Designing an antibody against a PucR helix-turn-helix protein

The target is a PucR C-terminal helix-turn-helix domain-containing protein from an unclassified Microbacterium, possibly just one domain of it: MLAPVVAYDDERRGDLLDVLSALVAHPGNRSAAAAASHLSRSVFYQRLAVIGEMLEVDLDDGETLAALHLALLARRSAVPVT

The starting antibody Fv, numbered sequentially along each chain: VH: DVQLQESGPSLVKPSQTLSLTCSVTGDVESILYLSWIRKFPGNRLEYMGFVFRRGKAQYNPSLKSRISITRDTSKNQYYLDLNSVTTEDTATYYCANGDLTYWGQGTLVTVSA VL: DIVLTQSPATLSVTPGNSVSLSCRASQSVRTRLHWYQQKSHESPRLLIKYADILQSGIPSRFSGSGSGTDFTLSINSVETEDFGMYFCQQSWDFPQTFGGGTKLEIK

The predicted pose of the binder on its target:
């Protein structure tokens, strides 16, 4: 589910996973999510638009956010440590 | 690799709508979004806006009320419409892929009475 | 909008010498700063992405450095084919913006 975002971030020194993590941690409050990610609202919304296009999802949909939240938690547990 | 080519009229009268087409060939699936950029006389470049593959667009605030960027998915073509042009819109117009790696050849559009 | 200021506006150089071109951003763009070359009657050509990543097919005499607000494009031993315009571009915040350019010309 997250693979396109992970690949994008790795290739481009990107911040899309961090933006998505902030979004799911602050459901229904885009201003708080932007602040938590340490991005301006303008930059934050631009990153969300890219994520939505990459994953072909609606980031305003609650079931989608719940699924993404679960995927992020699973990824955190599974990331190799070196 | 992706190839892009702009097409459209080279002369537009003031108050009319400037309409351009960007035709995309090659690895068309690699384009997440398509951008339009213009270069004014005097070498100033302006990013005009973009459209995502699925049709959502965003526009430079300087052009917001006059610009439309759209896509026809069946033809791998992207369109720029700029309304109510003036002589200040005279420029070379480019389309490019979203991260501006691949550019079209550019097309000079002159706005003149 | 993030303003990118390029200096100098014109740089005259004898082939074989090395040069550095400057780009300064009005606010931090982290490493989201890219460099383009544009010769007369051609479209822009991407040289460097993300401040320092040399693009495929670009000669190794080109290099980029910097982060935040101050960025440099370096050309080691300029060749005659290198003359033309050079632009920096930021992709940190929408709308993306370009610098005013540096004209590299033969001395």
């Amino acid at each position: 589910m997250l693979a396109p975002v992970v690949a994008y971030d790795d290739e481009r020194r990107g911040d899309l996973l961090d933006v998505l993590s902030a979004l799911v941690a602050h459901p229904g409050n885009r201003s708080a999510a932007a602040a938590a990610s340490h991005l301006s609202r303008s930059v934050f919304y631009q990153r969300l638009a890219v994520i939505g296009e990459m994953l072909e999802v609606d980031l305003d949909d609650g079931e989608t956010l719940a699924a993404l939240h679960l995927a992020l938690l699973a990824r955190r547990s599974a990331v190799p440590v070196t | 690799d992706v190839q892009l080519q702009e097409s459209g009229p080279s002369l537009v009268k003031p108050s009319q709508t400037l309409s351009l087409t960007c035709s995309v060939t090659g690895d068309v699936e690699s384009i997440l979004y398509l951008s339009w950029i213009r270069k004014f006389p005097g070498n100033r470049l302006e990013y005009m806006g973009f459209v995502f593959r699925r049709g959502k667009a965003q526009y430079n605030p300087s052009l917001k009320s006059r610009i439309s960027i759209t896509r026809d998915t069946s033809k791998n073509q992207y369109y720029l419409d700029l309304n109510s042009v003036t002589t200040e819109d005279t420029a070379t117009y480019y389309c490019a892929n979203g991260d501006l790696t691949y550019w079209g050849q550019g097309t000079l559009v002159t706005v003149s009475a | 909008d993030i303003v990118l200021t390029q200096s100098p506006a014109t740089l005259s150089v004898t082939p074989g010498n090395s040069v550095s071109l400057s780009c300064r951003a009005s606010q931090s763009v982290r490493t989201r700063l890219h460099w383009y070359q544009q010769k007369s009657h051609e479209s822009p050509r991407l040289l460097i992405k993300y401040a320092d990543i040399l693009q495929s097919g670009i000669p190794s005499r080109f290099s980029g450095s910097g982060s935040g607000t101050d960025f440099t494009l370096s050309i080691n031993s300029v060749e005659t084919e290198d003359f033309g315009m050079y632009f920096c571009q930021q992709s940190w915040d929408f709308p993306q913006t370009f610098g005013g350019g540096t004209k590299l010309e033969i001395k």

Every structure and binding outcome here is computed rather than measured.

What does heavy Glu29Ser + light Thr31Tyr do to the starting design, our initial baseline? In CDR-H1, Glu29 has no steady target contact, while Thr31 in CDR-L1 grazes target Arg13.

Prediction: The variant scores above the start and becomes the baseline. Heavy Ser29 makes no lasting contact, while light Tyr31 packs against target Arg13 and light Ile53 loses that contact. An aromatic ring is a plausible partner for arginine's flat guanidinium group, though neither mutation is tested alone.

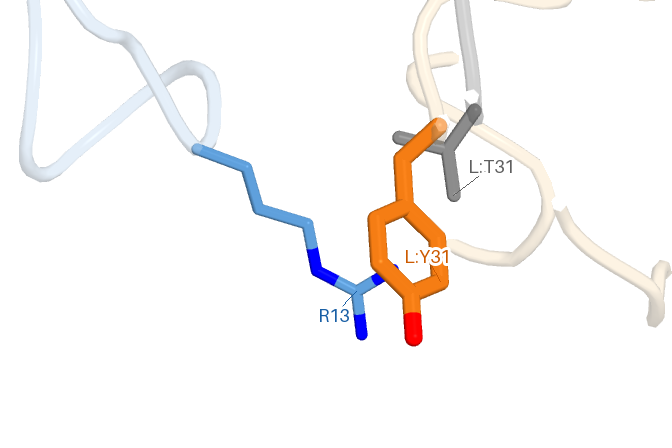
Light Thr31Tyr beside target Arg13, with the old side chain gray, the new one orange and target residues blue. The close-ups each come from a single predicted structure, whose polar contacts are dashed; the text counts only contacts that most of the models share.

How does light Arg32Trp fare? This CDR-L1 arginine forms a salt bridge with target Asp15 and sits near the like charge of target Arg47.

Prediction: Predicted affinity decreases, so the baseline stays. Light Trp32 packs against target Gly14 and Arg47, and light Tyr31 and Ile53 gain contacts with target Arg13. Perhaps the bulky ring fits too awkwardly among these polar residues to repay the lost salt bridge.

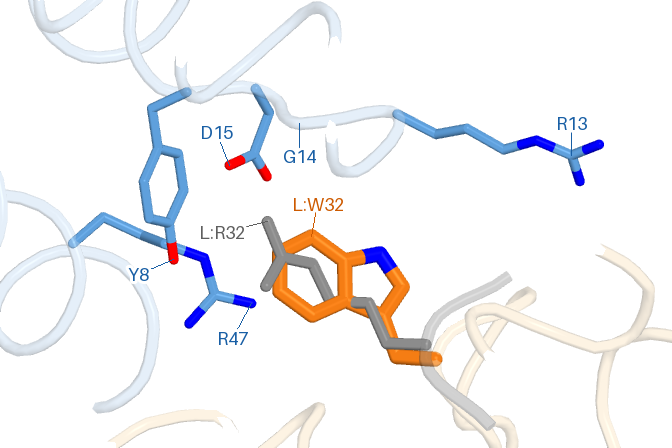
Light Arg32Trp among target Tyr8, Arg13, Gly14, Asp15 and Arg47.

What about heavy Phe52Val + heavy Gln58Asn + light Tyr31Trp + light Ser91Asp? In CDR-H2, Phe52 rests on target Ala49, Val50 and Glu53, and Gln58 brushes target Gln46. Light Tyr31 lies against target Arg13, and Ser91 in CDR-L3 skims target Arg47.

Prediction: The predicted effect is strongly negative, and no reliable binding arrangement emerges. Valine may be too short to cover the helix surface under the ring, but the other mutations could share the blame.

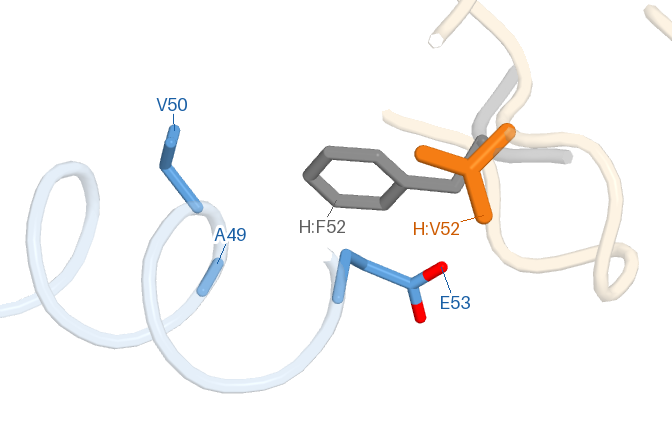
Heavy Phe52Val, overlaid on the baseline pose, with target Ala49, Val50 and Glu53.

What follows from heavy Leu32Arg + heavy Phe52Tyr + heavy Arg54Gly + light Tyr31Met? Leu32 in CDR-H1 packs against target Glu53 and Met54, beside the patch under heavy Phe52. Arg54 in CDR-H2 salt-bridges target Glu53, hydrogen-bonds to the Gly52 backbone and leans on Glu56. Light Tyr31 covers target Arg13.

Prediction: This variant scores far below the baseline and cannot be placed with confidence. Putting charge against methionine and deleting the heavy Arg54 side chain are both plausible causes.

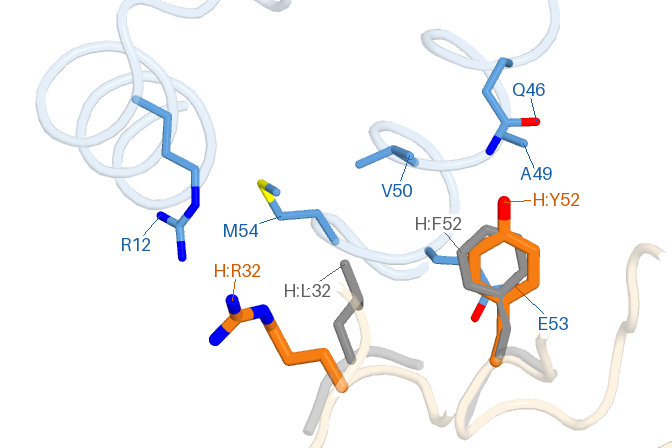
Heavy Phe52Tyr and Leu32Arg, overlaid on the baseline pose, near target Ala49, Val50, Glu53 and Met54.

How does the complex respond to light Arg30Gln + light Asp52Trp + light Ser91Trp + light Asp93Asn? Arg30 in CDR-L1 hydrogen-bonds to the backbone of target His38, and Asp52 in CDR-L2 pairs with target Arg13. In CDR-L3, Ser91 grazes target Arg47, while Asp93 hydrogen-bonds to target Ser42 and touches Val43.

Prediction: The set is predicted to destabilize the complex severely, leaving its geometry uncertain. A salt bridge is forfeited and the tryptophans may crowd the interface, though these effects cannot be separated.

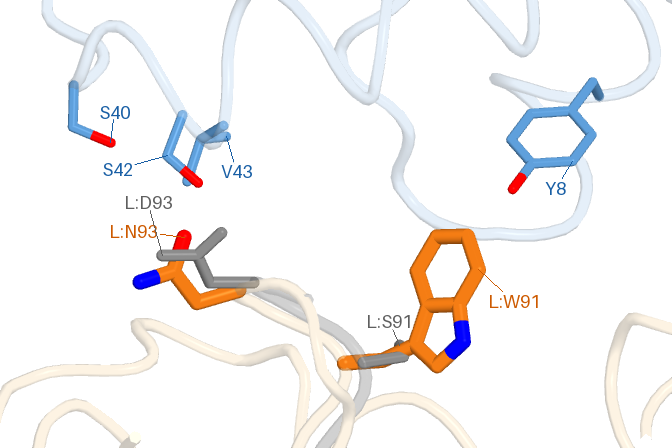
Light Asp93Asn and Ser91Trp, overlaid on the baseline pose, with target Tyr8, Ser40, Ser42 and Val43.

Where does heavy Phe50Asp + heavy Arg54Lys + light Tyr31Trp + light Phe94Gln lead? Phe50 in CDR-H2 and Phe94 in CDR-L3 both brush target Gln46, the latter also Ser42. Heavy Arg54 holds target Gly52, Glu53 and Glu56, and light Tyr31 meets target Arg13.

Prediction: Predicted affinity decreases sharply, with no dependable pose. Lysine keeps the charge but lacks arginine's spread of hydrogen-bond donors, and the phenylalanines may support the antibody's own structure.

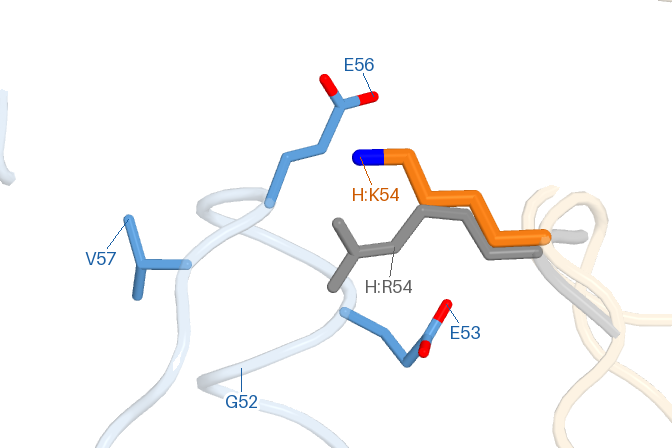
Heavy Arg54Lys, overlaid on the baseline pose, with target Gly52, Glu53, Glu56 and Val57.

What would you expect of heavy Tyr33Lys + light Arg32Ser + light Ile53Arg + light Gln96Glu? Only light Arg32 currently has steady target contacts, bridging to Asp15 and lying near Arg47.

Prediction: Together these mutations are predicted to strengthen binding, and all are carried forward. Light Arg53, in CDR-L2, hydrogen-bonds to the backbones of target Asp10 and Glu11 and packs on Arg13 despite their like charges. The other new residues make no steady contact. Elsewhere, heavy Arg54 reaches the target Val57 backbone, light Asp93 switches from target Ser42 to Gln46, and the light Phe94 backbone also bonds to Gln46.

The new backbone bonds may contribute, although no mutation is isolated. The bridge to target Asp15 proves dispensable here, suggesting that tryptophan's bulk was part of the earlier trouble at light position 32.

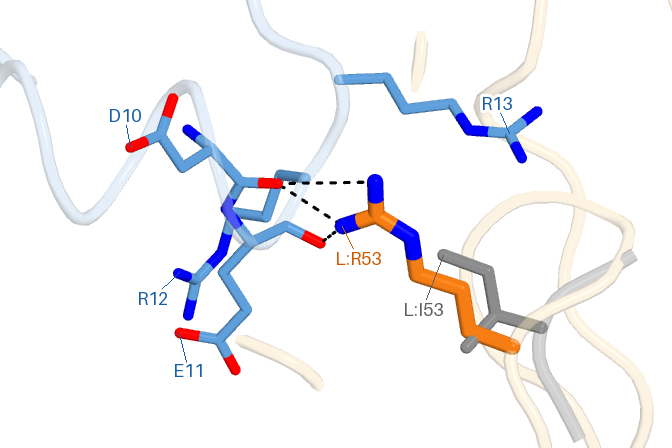
Light Ile53Arg with target Asp10, Glu11, Arg12 and Arg13.

What happens with heavy Phe52Val + heavy Arg53His + heavy Arg54Lys + heavy Lys56Leu, all in CDR-H2? Phe52 covers target Ala49, Val50 and Glu53, Arg53 has a backbone hydrogen bond with target Glu53, and Arg54 engages target Gly52, Glu53, Glu56 and Val57. Heavy Lys56 has no regular partner.

Prediction: The variant falls far below the baseline in predicted binding, and its placement is unreliable. Disturbing the loop's packing and hydrogen bonding together probably removes too much support.

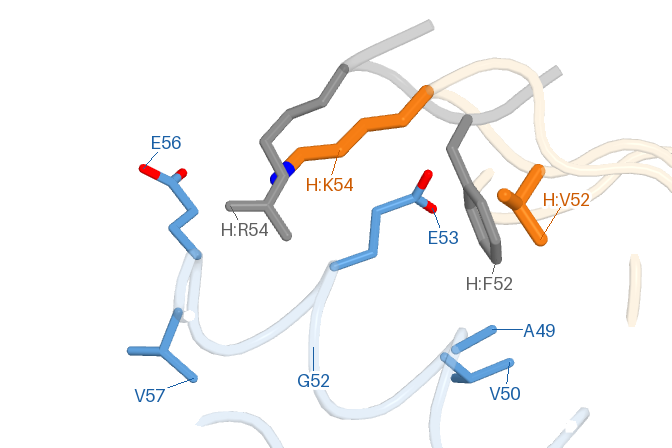
Heavy Arg54Lys and Phe52Val with target Ala49, Val50, Gly52, Glu53, Glu56 and Val57.

And light Tyr50Ser on its own? This CDR-L2 ring packs against target Arg12.

Prediction: The predicted effect is positive, giving a new baseline. Light Ser50 still packs on target Arg12 and adds a hydrogen bond to its backbone. The shorter side chain likely puts a hydroxyl where the main chain can use it.

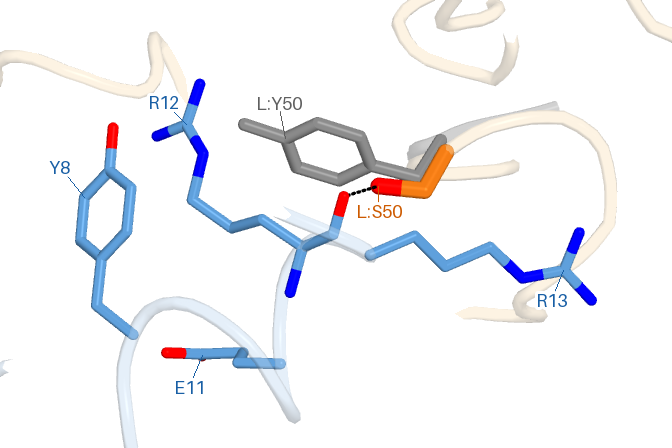
Light Tyr50Ser with target Tyr8, Glu11, Arg12 and Arg13.

What does heavy Arg54Val do alone? The arginine salt-bridges target Glu53, also bonds to it through the backbone, hydrogen-bonds to the Gly52 and Val57 backbones, and packs on Glu56.

Prediction: This mutation is predicted to weaken binding greatly. Heavy Val54 retains only packing against target Glu53. A short, nonpolar side chain apparently cannot serve this acidic helix end and the loop beyond it.

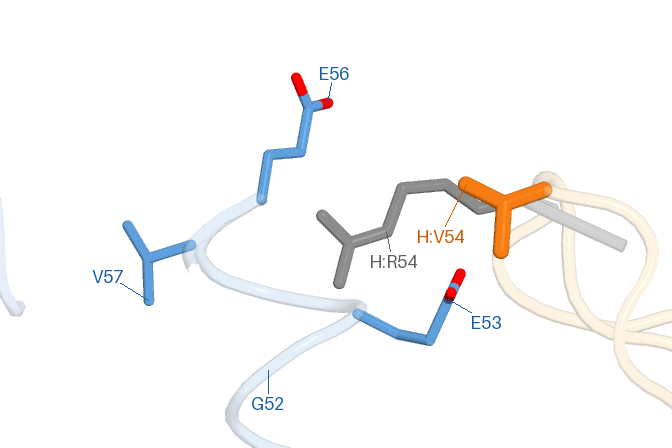
Heavy Arg54Val with target Gly52, Glu53, Glu56 and Val57.

How about heavy Leu32Phe + light Arg30Gly + light Ser50Gly + light Asp93Asn? Heavy Leu32 lies against target Glu53 and Met54. Light Arg30 and Ser50 bond to the backbones of target His38 and Arg12 respectively, while light Asp93 contacts target Val43 and Gln46.

Prediction: Predicted affinity decreases steeply. Heavy Phe32 packs on target Val50 and Met54, and light Asn93 preserves the aspartate's contacts. Both glycines give up their predecessors' hydrogen bonds, while heavy Arg54 loses its backbone bond with target Glu53 and light Arg53 its bond to target Glu11. These losses may outweigh new packing between light Lys49 and target Arg12.

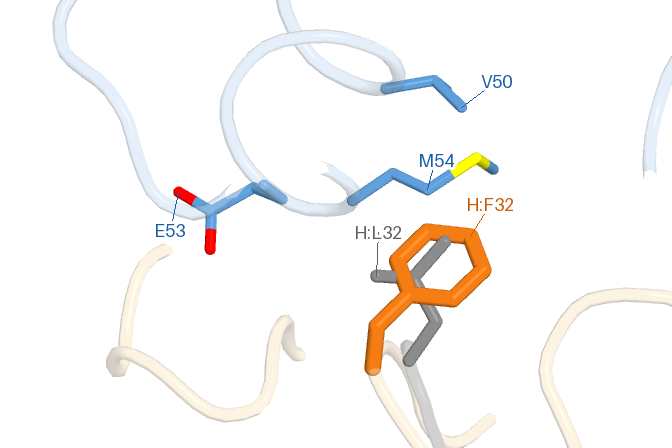
Heavy Leu32Phe with target Val50, Glu53 and Met54.

What comes of heavy Arg53Leu + heavy Arg54His + heavy Asp99Tyr + light Asp52Trp? Heavy Arg53 now salt-bridges target Glu56, next to heavy Arg54 on target Glu53. Asp99 in CDR-H3 sits near the like charge of target Glu11, and light Asp52 pairs with target Arg13.

Prediction: The combination is predicted to destabilize the complex greatly, and no trustworthy pose is found. Removing complementary charges from both chains is a likely reason.

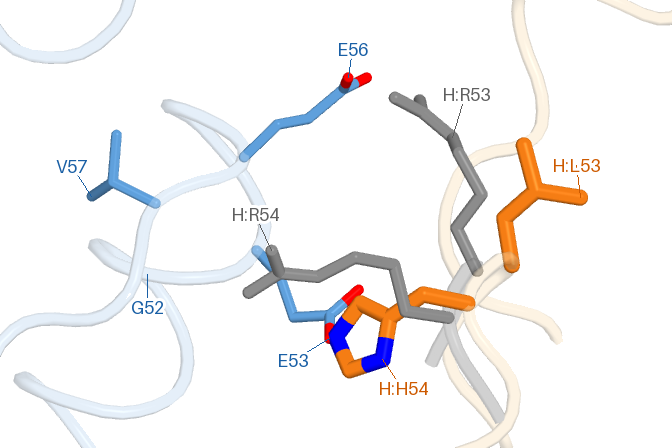
Heavy Arg54His and Arg53Leu, overlaid on the baseline pose, with target Gly52, Glu53, Glu56 and Val57.

What if the only mutation is heavy Arg53His, at the residue bridging to target Glu56?

Prediction: It scores below the baseline. Heavy His53 merely grazes target Glu53, and heavy Arg54 loses its bonds to the target Gly52 and Val57 backbones. Light Asp93 and Phe94 gain contacts with target Ser42 and Gln46, evidently too little to compensate. Heavy Arg53 may both supply charge and help position its neighbor.

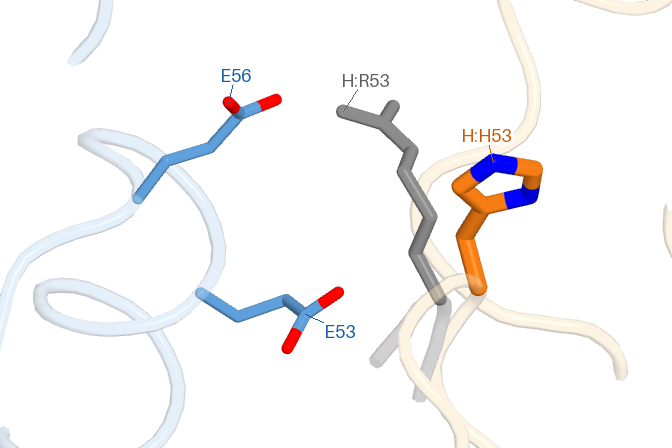
Heavy Arg53His with target Glu53 and Glu56.

How does heavy Leu32Ile + heavy Asp99Ser + light Arg30Gln + light Ser91Phe compare? Heavy Leu32 packs on target Glu53 and Met54, and heavy Asp99 lies near target Glu11. Light Arg30 bonds to the target His38 backbone, and light Ser91 now brushes target Arg12.

Prediction: The predicted effect is markedly negative. Heavy Ser99 hydrogen-bonds to target Arg12 and light Phe91 packs against it, but heavy Ile32 only skims its partners and light Gln30 loses contact. Isoleucine branches nearer the backbone than leucine, which may spoil the fit, though its share is unknown.

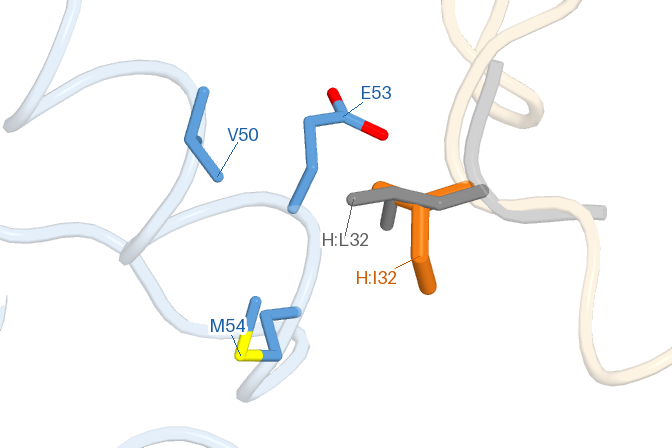
Heavy Leu32Ile with target Val50, Glu53 and Met54.

What is the effect of heavy Leu32Asn + light Asp93Tyr? The leucine rests on target Glu53 and Met54, while the aspartate touches target Val43 and hydrogen-bonds to Gln46.

Prediction: The pair is predicted to weaken binding severely, without a convincing pose. Asparagine may be too polar for the methionine, or tyrosine too large for its site.

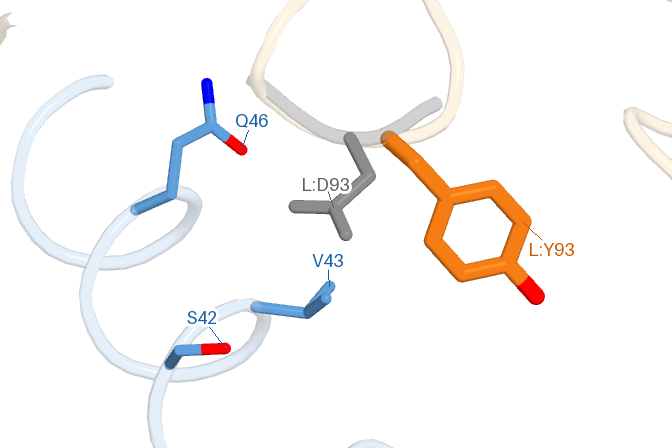
Light Asp93Tyr, overlaid on the baseline pose, with target Ser42, Val43 and Gln46.

Where does heavy Arg54His land by itself? The arginine again starts in contact with target Gly52, Glu53, Glu56 and Val57.

Prediction: Predicted affinity decreases, though less drastically than with valine. Heavy His54 packs on and hydrogen-bonds to target Glu53, but the salt bridge and the other partners are gone. Polarity seems to preserve part of the interaction, with arginine's reach and charge needed for the rest.

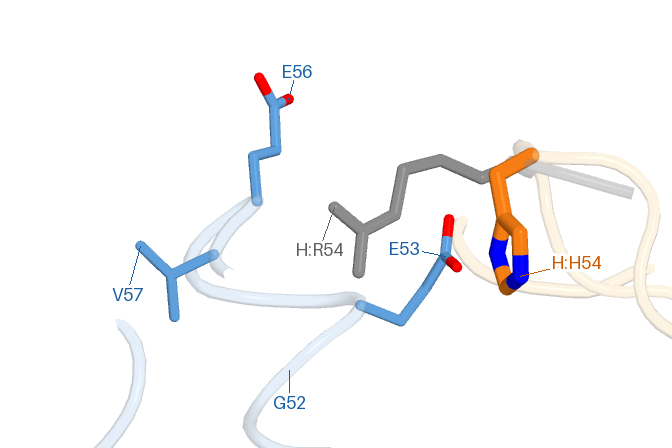
Heavy Arg54His with target Gly52, Glu53, Glu56 and Val57.

What does heavy Asp99Glu change? The aspartate sits close to the negative charge of target Glu11.

Prediction: Predicted binding is essentially unchanged, and the baseline stays. Heavy Glu99 packs on target Arg12, and light Ser50 adds packing on target Arg13. The contacts do not explain why no gain follows.

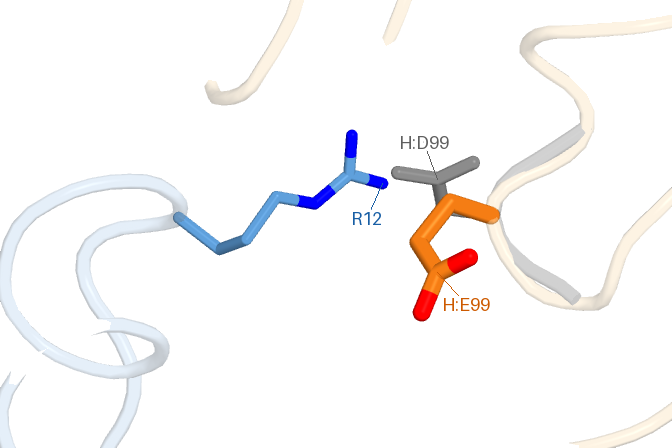
Heavy Asp99Glu with target Arg12.

The best design overall carries heavy Glu29Ser + heavy Tyr33Lys + light Thr31Tyr + light Arg32Ser + light Tyr50Ser + light Ile53Arg + light Gln96Glu. It scores far above the start in predicted binding, with a confidently modelled interface.

Its sequence is: VH: DVQLQESGPSLVKPSQTLSLTCSVTGDVSSILKLSWIRKFPGNRLEYMGFVFRRGKAQYNPSLKSRISITRDTSKNQYYLDLNSVTTEDTATYYCANGDLTYWGQGTLVTVSA VL: DIVLTQSPATLSVTPGNSVSLSCRASQSVRYSLHWYQQKSHESPRLLIKSADRLQSGIPSRFSGSGSGTDFTLSINSVETEDFGMYFCQQSWDFPETFGGGTKLEIK

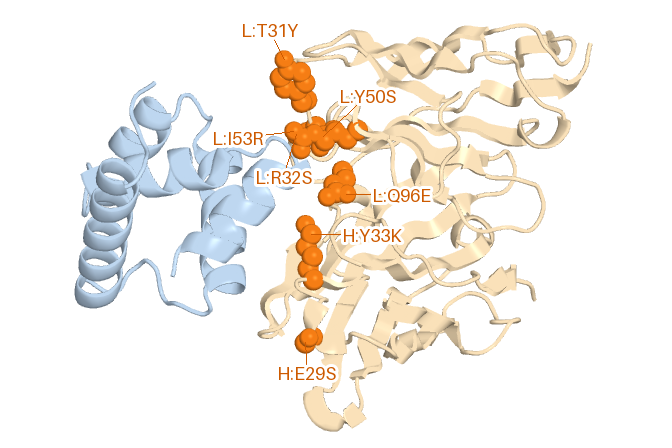
The final complex, with the target pale blue, the antibody pale orange and side chains that differ from the start as orange spheres.

So what does this target want from a binder? Around target Glu53 and Glu56, the predictions favor long, positively charged side chains: arginine at heavy 53 and especially at heavy 54, which also reaches the target backbone. Beside them, heavy Leu32 and Phe52 provide nonpolar packing across target Ala49, Val50, Glu53 and Met54. Every variant changing either fares poorly, although always with other mutations present.

Along target Asp10 to Arg13, the predictions favor backbone hydrogen bonds, from a small hydroxyl side chain at light 50 and, less certainly, arginine at light 53. Light Tyr31 and Asp52 offer target Arg13 a ring and an opposite charge, and framework light Lys49 pairs with target Glu11. Light Arg30, Trp92, Asp93 and Phe94 complete the interface at target His38, Leu39, Val43, Gln46 and Arg47, though none is tested alone.

The predictions argue against shortening the heavy-chain arginines, placing tryptophan at light 32, or replacing several established contacts at once. Extra packing is no guarantee of better predicted binding, particularly when it costs a salt bridge or a hydrogen bond.